# A nanobody against Negativicoccus succinicivorans nitroreductase

The surface this nanobody covers on the nitroreductase of Negativicoccus succinicivorans centres on a helix and its neighbouring loops, where acidic side chains lie around an exposed leucine. All structures and binding outcomes here are computed predictions, with no assay behind them.

Target sequence: MEFKEVLSLRQSTRNYRTNPVAADALENIVHAGVTAPISLSRYESYHLTVITAEGVLKKLEEEWLERGNTGNPIYDAPALIVVFGDEKVTSGLRNADTGCIVTQMHLAATALGLGSCYICGAIQQLGKDARYLNGARVPANFVPMGALAIGEPMRPLKARHKESKMTVDRL

Starting nanobody: QWQLVESGGGLVQAGGSLRLSCTASGFTVSDYRTGWYRQTAGNEREWVAFIHPSGSTLYADSVKGRFTISRDNAKNTVYLQMNSLKPEDTAVYYCAADDMELGKTSWGQGTPVTVSS

This is the structural model for those sequences.
């Protein structure tokens, strides 16, 4: 897929088919994440947890609901990649690097014909001690920063014709 | 336009059973997480049970083993079978579906359930 087409197709997918994401597709998406442009190339300051086990995803949804929330924070996606960052990295830099990691994975998923959605608030609200992370081997002092929900979109992605209100100046 | 219409509420004695129904229009129930919340007077709505498109189910701890959610795709309807009812199950029960395109939950009007001791 041409890169210009990927940019036109990338969108937040919130409705997924139930079929699993292929393992080789997830490996390509992970590779995009672990090679993302981050500050000082400090890849040892980040960790990815890849979740495809339905039981683990179900626990995340249950815990979200138990905290008094409504909705489904991962939109019934069959796969989730959670990004963790070392607390020693300043919060502003951790968030910026996470944005780069998740966005690069988002574009990689789009290039494979998959839907995906950047999840931030729910991942941070659930936090490092959330039960869905039981059994994960996250390094000490790493905290969840965000995630990418991934799956086959319910409908094929279509190019978006979005007018941006972001101003641009030229010198 | 998404619509959800509940039925099957009423008065029942403790230890009894009720079956709630939720018929949907404007969408297919098997395509979205659909299920039930309940609300007692003066409290926030709390989740009860959901069924996913895959057919997998979730239950709040307070109802596990007593309530069963199911759906009939031909009738576009979700059911809540409530057994071994307790007075604390007294609430207005709301059918709910996640409208993923708008990022919000769509609600029915509610059906009251009263469990007498």
């Amino acid at each position: 897929m041409e890169f210009k087409e990927v940019l036109s197709l990338r969108q937040s997918t919130r409705n997924y088919r139930t079929n699993p994401v292929a393992a080789d597709a997830l490996e390509n998406i992970v590779h995009a994440g672990v090679t993302a442009p981050i500050s000082l190339s400090r890849y040892e300051s980040y960790h990815l947890t890849v979740i495809t086990a339905e039981g683990v995803l179900k626990k995340l949804e249950e815990e979200w609901l138990e905290r008094g929330n409504t909705g489904n924070p991962i939109y019934d996606a069959p796969a989730l990649i959670v990004v963790f960052g070392d607390e020693k990295v300043t919060s502003g830099l951790r968030n910026a690097d996470t944005g780069c990691i998740v966005t690069q994975m988002h574009l990689a998923a789009t290039a494979l014909g998959l839907g995906s959605c950047y999840i931030c608030g729910a991942i941070q609200q659930l936090g490092k001690d959330a039960r869905y992370l039981n059994g994960a081997r996250v390094p000490a002092n790493f905290v969840p920063m965000g995630a990418l929900a991934i799956g086959e979109p319910m409908r094929p992605l279509k190019a978006r014709h979005k007018e941006s209100k972001m101003t641009v100046d030229r010198l | 336009q998404w619509q959800l219409v509940e039925s099957g509420g009423g008065l029942v004695q403790a230890g009894g059973s009720l079956r709630l129904s939720c018929t949907a229009s404007g969408f297919t129930v098997s395509d979205y997480r659909t299920g039930w919340y309940r609300q007692t007077a003066g409290n926030e709505r709390e989740w009860v049970a959901f069924i996913h498109p895959s057919g997998s189910t979730l239950y709040a701890d307070s109802v596990k083993g007593r309530f069963t959610i199911s759906r009939d795709n031909a009738k576009n309807t979700v059911y809540l079978q409530m057994n071994s009812l307790k007075p604390e199950d007294t609430a207005v029960y709301y059918c709910a579906a996640d409208d993923m395109e708008l990022g919000k939950t769509s609600w029915g009007q509610g059906t009251p359930v009263t469990v007498s001791s």

Residues are numbered sequentially along each chain, not by an antibody scheme. Each design makes one edit to the template, meaning the best binder so far.

## CDR2 and the target helix

The edit His52Lys replaces a CDR2 histidine that rests against target Glu61 and hydrogen-bonds to it and to Asp76. Does this design represent an improvement in binding?

Prediction: Yes, an improvement. Lys52 forms salt bridges with both target carboxylates, so a full positive charge probably suits this acidic spot better than a mostly neutral histidine. Binder Arg33 also gains contact with target Leu65, while binder Tyr32 lets go of target Asn15. This design becomes the template.

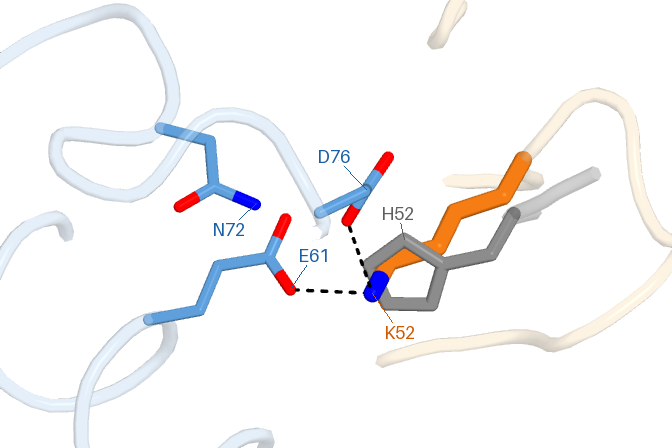
His52Lys beside target Glu61, Asn72 and Asp76, with the old side chain gray, the new one orange and target residues blue. These views use one predicted model apiece and draw its polar contacts as dashes; a bond that most other predictions lack is treated as absent in the text.

Ser56Arg changes a CDR2 serine that has no lasting contact with the target. In which direction does it shift affinity?

Prediction: Neither direction; affinity is likely unchanged. Arg56 makes a salt bridge with target Glu54, but the pairing may only repay the cost of shedding water and ordering a long side chain. The template keeps Ser56.

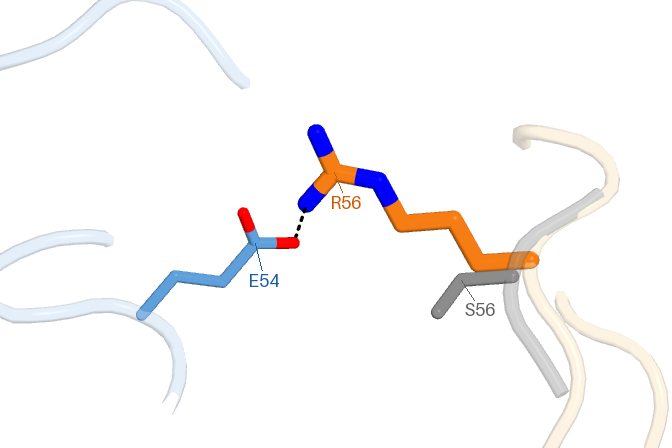
Ser56Arg with target Glu54.

Binder Leu58, in CDR2, lies against Lys58, Glu61 and Glu62 of the target helix. How would you describe the impact of Leu58Lys on binding?

Prediction: Negative, most likely. The new lysine finds no stable partner, and the nanobody docks differently. Although these target residues are charged, their aliphatic stems probably offer a surface better matched to leucine, which stays.

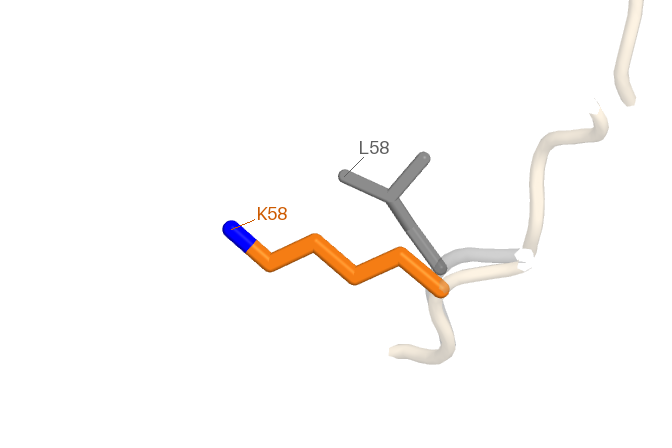
Leu58Lys, with the old binder laid onto the new pose and no target residue near enough to draw.

## The CDR loops and the central interface

In the template, Glu101 of CDR3 touches target Asn15 and hydrogen-bonds to it. True or false: Glu101Val would boost the binder's affinity.

Prediction: False; modelled affinity goes down. Val101 only grazes target Arg14 and Asn15, and binder Lys52 loses its packing against target Asp76. A branched, nonpolar side chain is plausibly a poor fit for these polar surroundings. The edit is dropped.

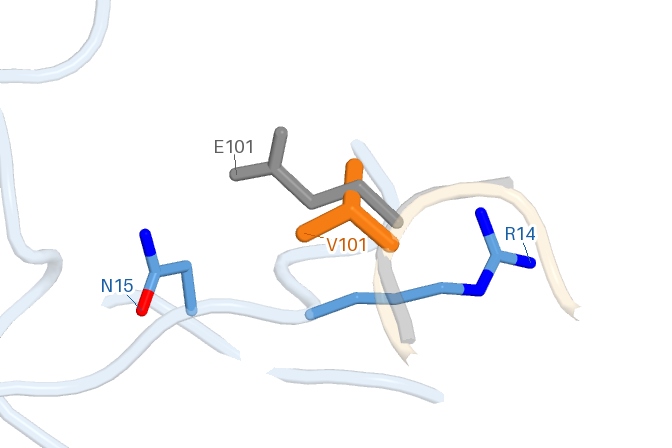
Glu101Val with target Arg14 and Asn15.

Arg33 in CDR1 forms a salt bridge with target Glu61, leans on Leu65 and Gly71, and hydrogen-bonds to the Gly71 backbone. How does the Arg33Tyr design compare with the template in affinity?

Prediction: It falls far short of the template. In an altered pose, Tyr33 lies against target Gly71, Asn72 and Tyr75 and hydrogen-bonds to Asp76 and the Asn72 backbone. These contacts apparently cannot replace arginine's charge pairing with the helix, and Arg33 is retained.

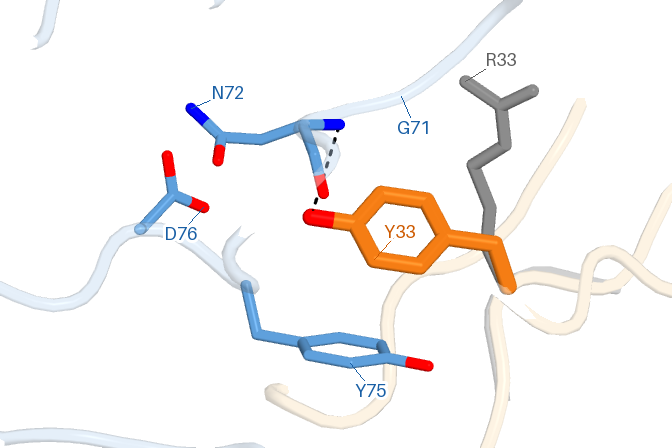
Arg33Tyr with target Gly71, Asn72, Tyr75 and Asp76, the old binder superimposed on the new pose.

Leu58Arg puts arginine in place of the binder leucine that meets target Lys58, Glu61 and Glu62. Does this design improve binding?

Prediction: No, a large regression. Like lysine, arginine makes no consistent contact here, and the binding pose changes. Nearby glutamates do not seem enough to make a nonpolar packing site welcome a positive charge. The template is unchanged.

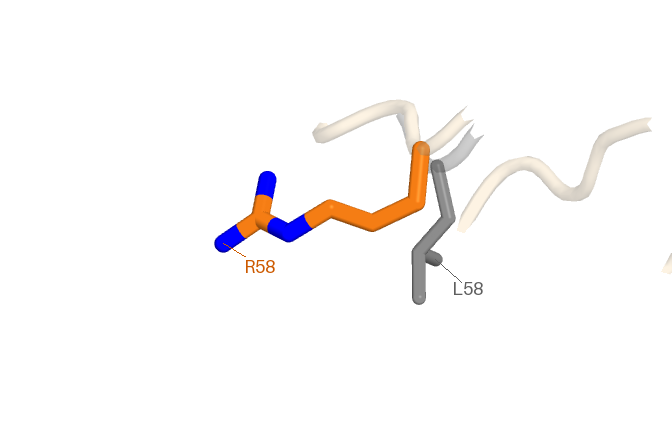
Leu58Arg, with the old binder overlaid on the new pose and no target residue within drawing range.

Glu101Asn puts a shorter, neutral amide in place of the CDR3 glutamate that hydrogen-bonds to target Asn15. Which way does affinity move?

Prediction: Upward; affinity likely rises. Asn101 itself holds no steady contact, but binder Tyr59 and Asp61 gain backbone hydrogen bonds to target Glu62 and Glu66, respectively. Binder Asp61 also forms a salt bridge with target Arg131, while some packing on the target's loops is lost.

Releasing Asn15 may let the binder settle along the helix, with asparagine tolerating exposure to water better than valine does. This design becomes the template.

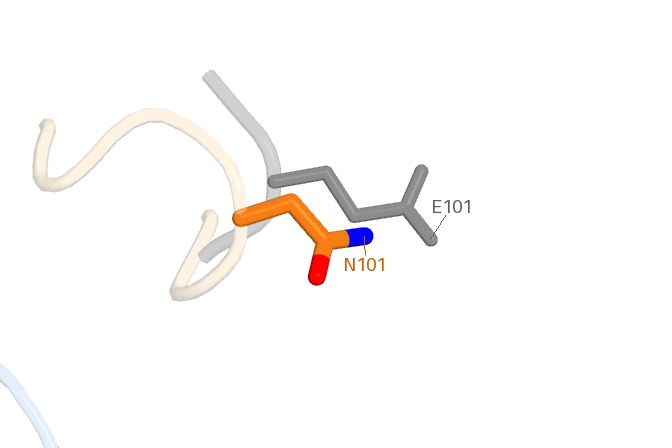
Glu101Asn, with the old binder laid onto the new pose and no target residue close enough to show.

Arg33Thr shortens the CDR1 side chain that reaches target Glu61, Leu65 and the Gly71 backbone. How would you describe its impact on binding?

Prediction: Strongly negative, most likely. No reliable docking arrangement emerges, so there are no new contacts to interpret. Threonine and tyrosine both lack arginine's charge and flexible reach, which suggests that these features anchor the binder. Arg33 stays.

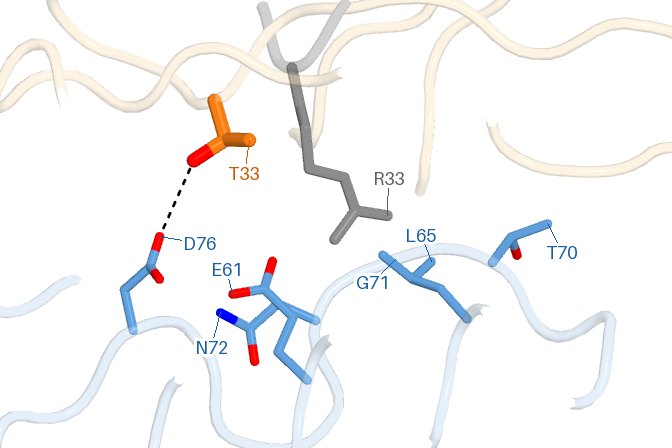
Arg33Thr with target Glu61, Leu65, Thr70, Gly71, Asn72 and Asp76.

## Along CDR3

Binder Asp98 only brushes target Gly71. True or false: Asp98Ser would boost affinity for the target.

Prediction: False; computed affinity goes down sharply. Ser98 has no persistent target contact. Packing on the target's loops returns, but binder Thr57 and Tyr59 lose their backbone hydrogen bonds to the helix, and binder Arg33 leaves target Leu65. Asp98 may help shape the binder's own loops, since its direct contact is too light to explain the drop. It remains in the template.

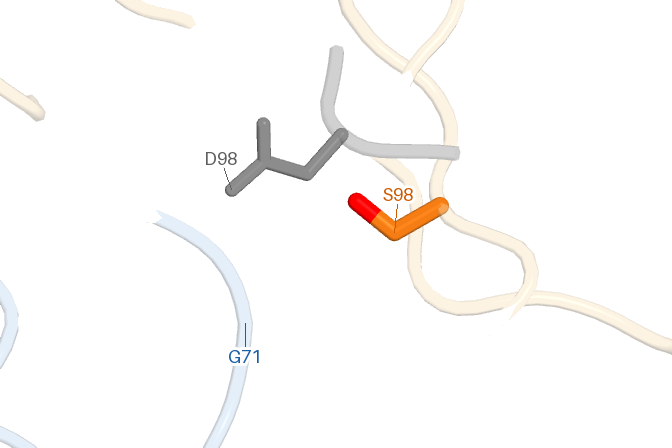
Asp98Ser with target Gly71.

Gly103Lys adds a long, charged side chain at a CDR3 position with no regular target partner. How does this design compare with the template in affinity?

Prediction: It outperforms the template. Lys103 has no regular partner either, so the contacts do not explain the gain. Longer-range attraction to the acidic surface, or a less flexible loop, could contribute. The edit is carried forward.

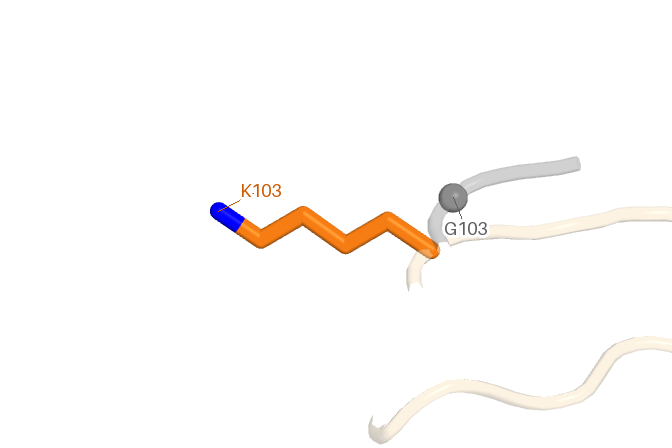
Gly103Lys, with no target residue near enough to draw.

## The CDR2 strand and the interface rim

Tyr59 in CDR2 hydrogen-bonds to target Glu62 through its backbone. Does Tyr59His represent an improvement in binding?

Prediction: No; binding is expected to be neither better nor worse. His59 keeps the same bond, presumably because a main-chain interaction depends little on which ring is attached. The template keeps Tyr59.

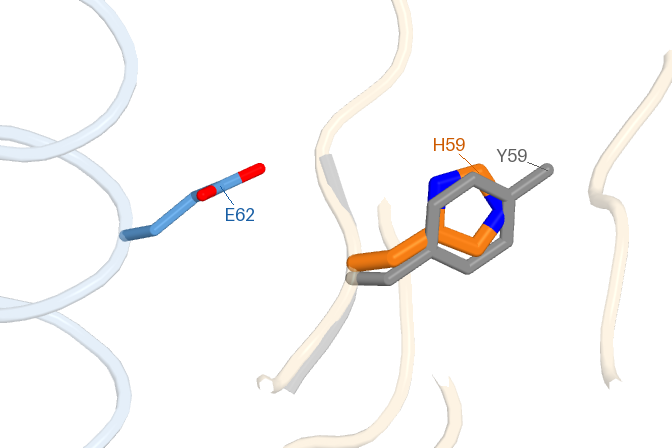
Tyr59His with target Glu62.

Leu58Ile moves the branch point of the binder side chain that sits against target Lys58, Glu61 and Glu62. In which direction does it shift affinity?

Prediction: Downward; affinity likely drops. Ile58 touches the same residues, and binder Ser56 even gains a hydrogen bond to target Lys58, so the contacts leave the loss unexplained. Branching nearer the backbone may make the fit less snug. Leucine is retained.

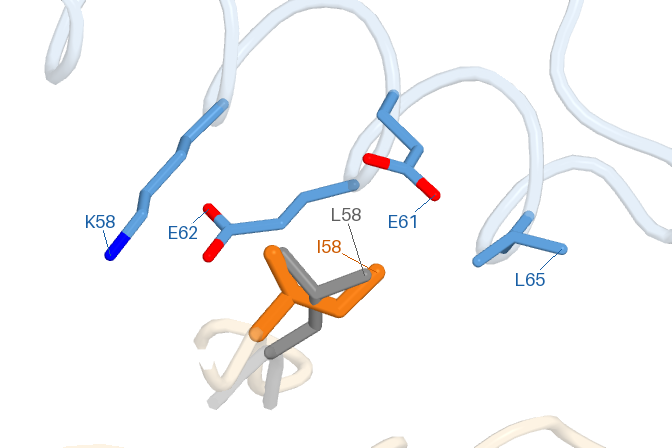
Leu58Ile with target Lys58, Glu61, Glu62 and Leu65.

Binder Ser56 now lightly touches target Glu54. How would you describe the impact of Ser56Gln on binding?

Prediction: Negligible, most likely. Gln56 merely skims target Glu54 and Lys58. With serine, arginine and glutamine faring alike, this looks like a tolerant position on the rim. The edit is not carried forward.

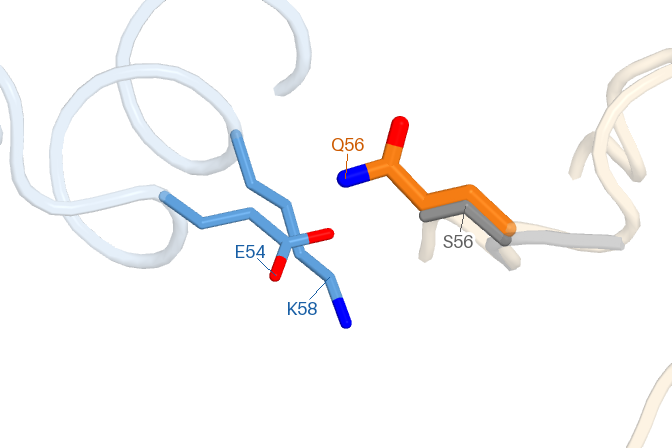
Ser56Gln with target Glu54 and Lys58.

Leu58Ser substitutes a small, polar residue for the binder leucine resting on target Lys58, Glu61 and Glu62. True or false: this edit would boost affinity.

Prediction: False; modelled affinity falls steeply. Ser58 touches and hydrogen-bonds to target Glu62 alone, and binder Tyr59 loses its backbone bond to that residue. A small hydroxyl group probably cannot make up for leucine's broad coverage of the helix. The template stands.

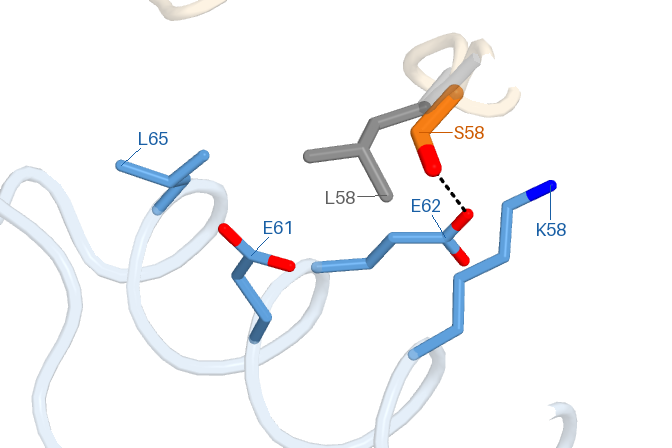
Leu58Ser with target Lys58, Glu61, Glu62 and Leu65.

Asp31Ser removes a negative charge from a CDR1 position that makes no sustained target contact. How does this design compare with the template in affinity?

Prediction: It matches the template closely. Ser31 is likewise unengaged, suggesting that this charge matters little to the interface. Asp31 is kept.

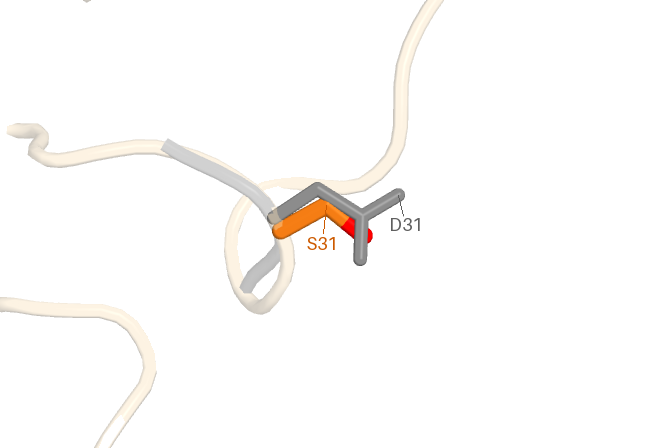
Asp31Ser, with no target residue close enough to show.

## The whole interface

The best design carries His52Lys, Glu101Asn and Gly103Lys. It is predicted to bind far better than the starting nanobody, and its interface is modelled with confidence.

Final sequence: QWQLVESGGGLVQAGGSLRLSCTASGFTVSDYRTGWYRQTAGNEREWVAFIKPSGSTLYADSVKGRFTISRDNAKNTVYLQMNSLKPEDTAVYYCAADDMNLKKTSWGQGTPVTVSS

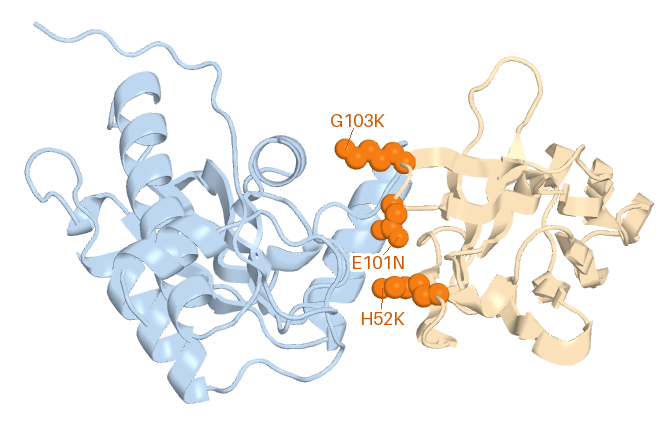
The whole final complex, with the target pale blue, the binder pale orange and the side chains that differ from the start as orange spheres.

The predictions favor positive side chains placed directly at the target's acidic centre: binder Arg33 at target Glu61, and binder Lys52 between target Glu61 and Asp76. They also favor nonpolar cover along the helix, with leucine at binder position 58 and the framework Trp47 and CDR2 Phe50 against target Leu65. Backbone hydrogen bonds from binder Thr57, Tyr59 and Asp61 line the same helix, supported by salt bridges from binder Asp61 and Lys64 to target Arg131 and Glu62.

In CDR3, the preferred residues are Asp98, a neutral polar Asn101 and a positive Lys103, although they hardly contact the target. Binder positions 31, 56 and 59 tolerate the edits tried, without predicted benefit. The predictions argue against taking arginine from position 33, putting a charged, small or differently branched side chain at 58, and placing serine at 98 or valine at 101.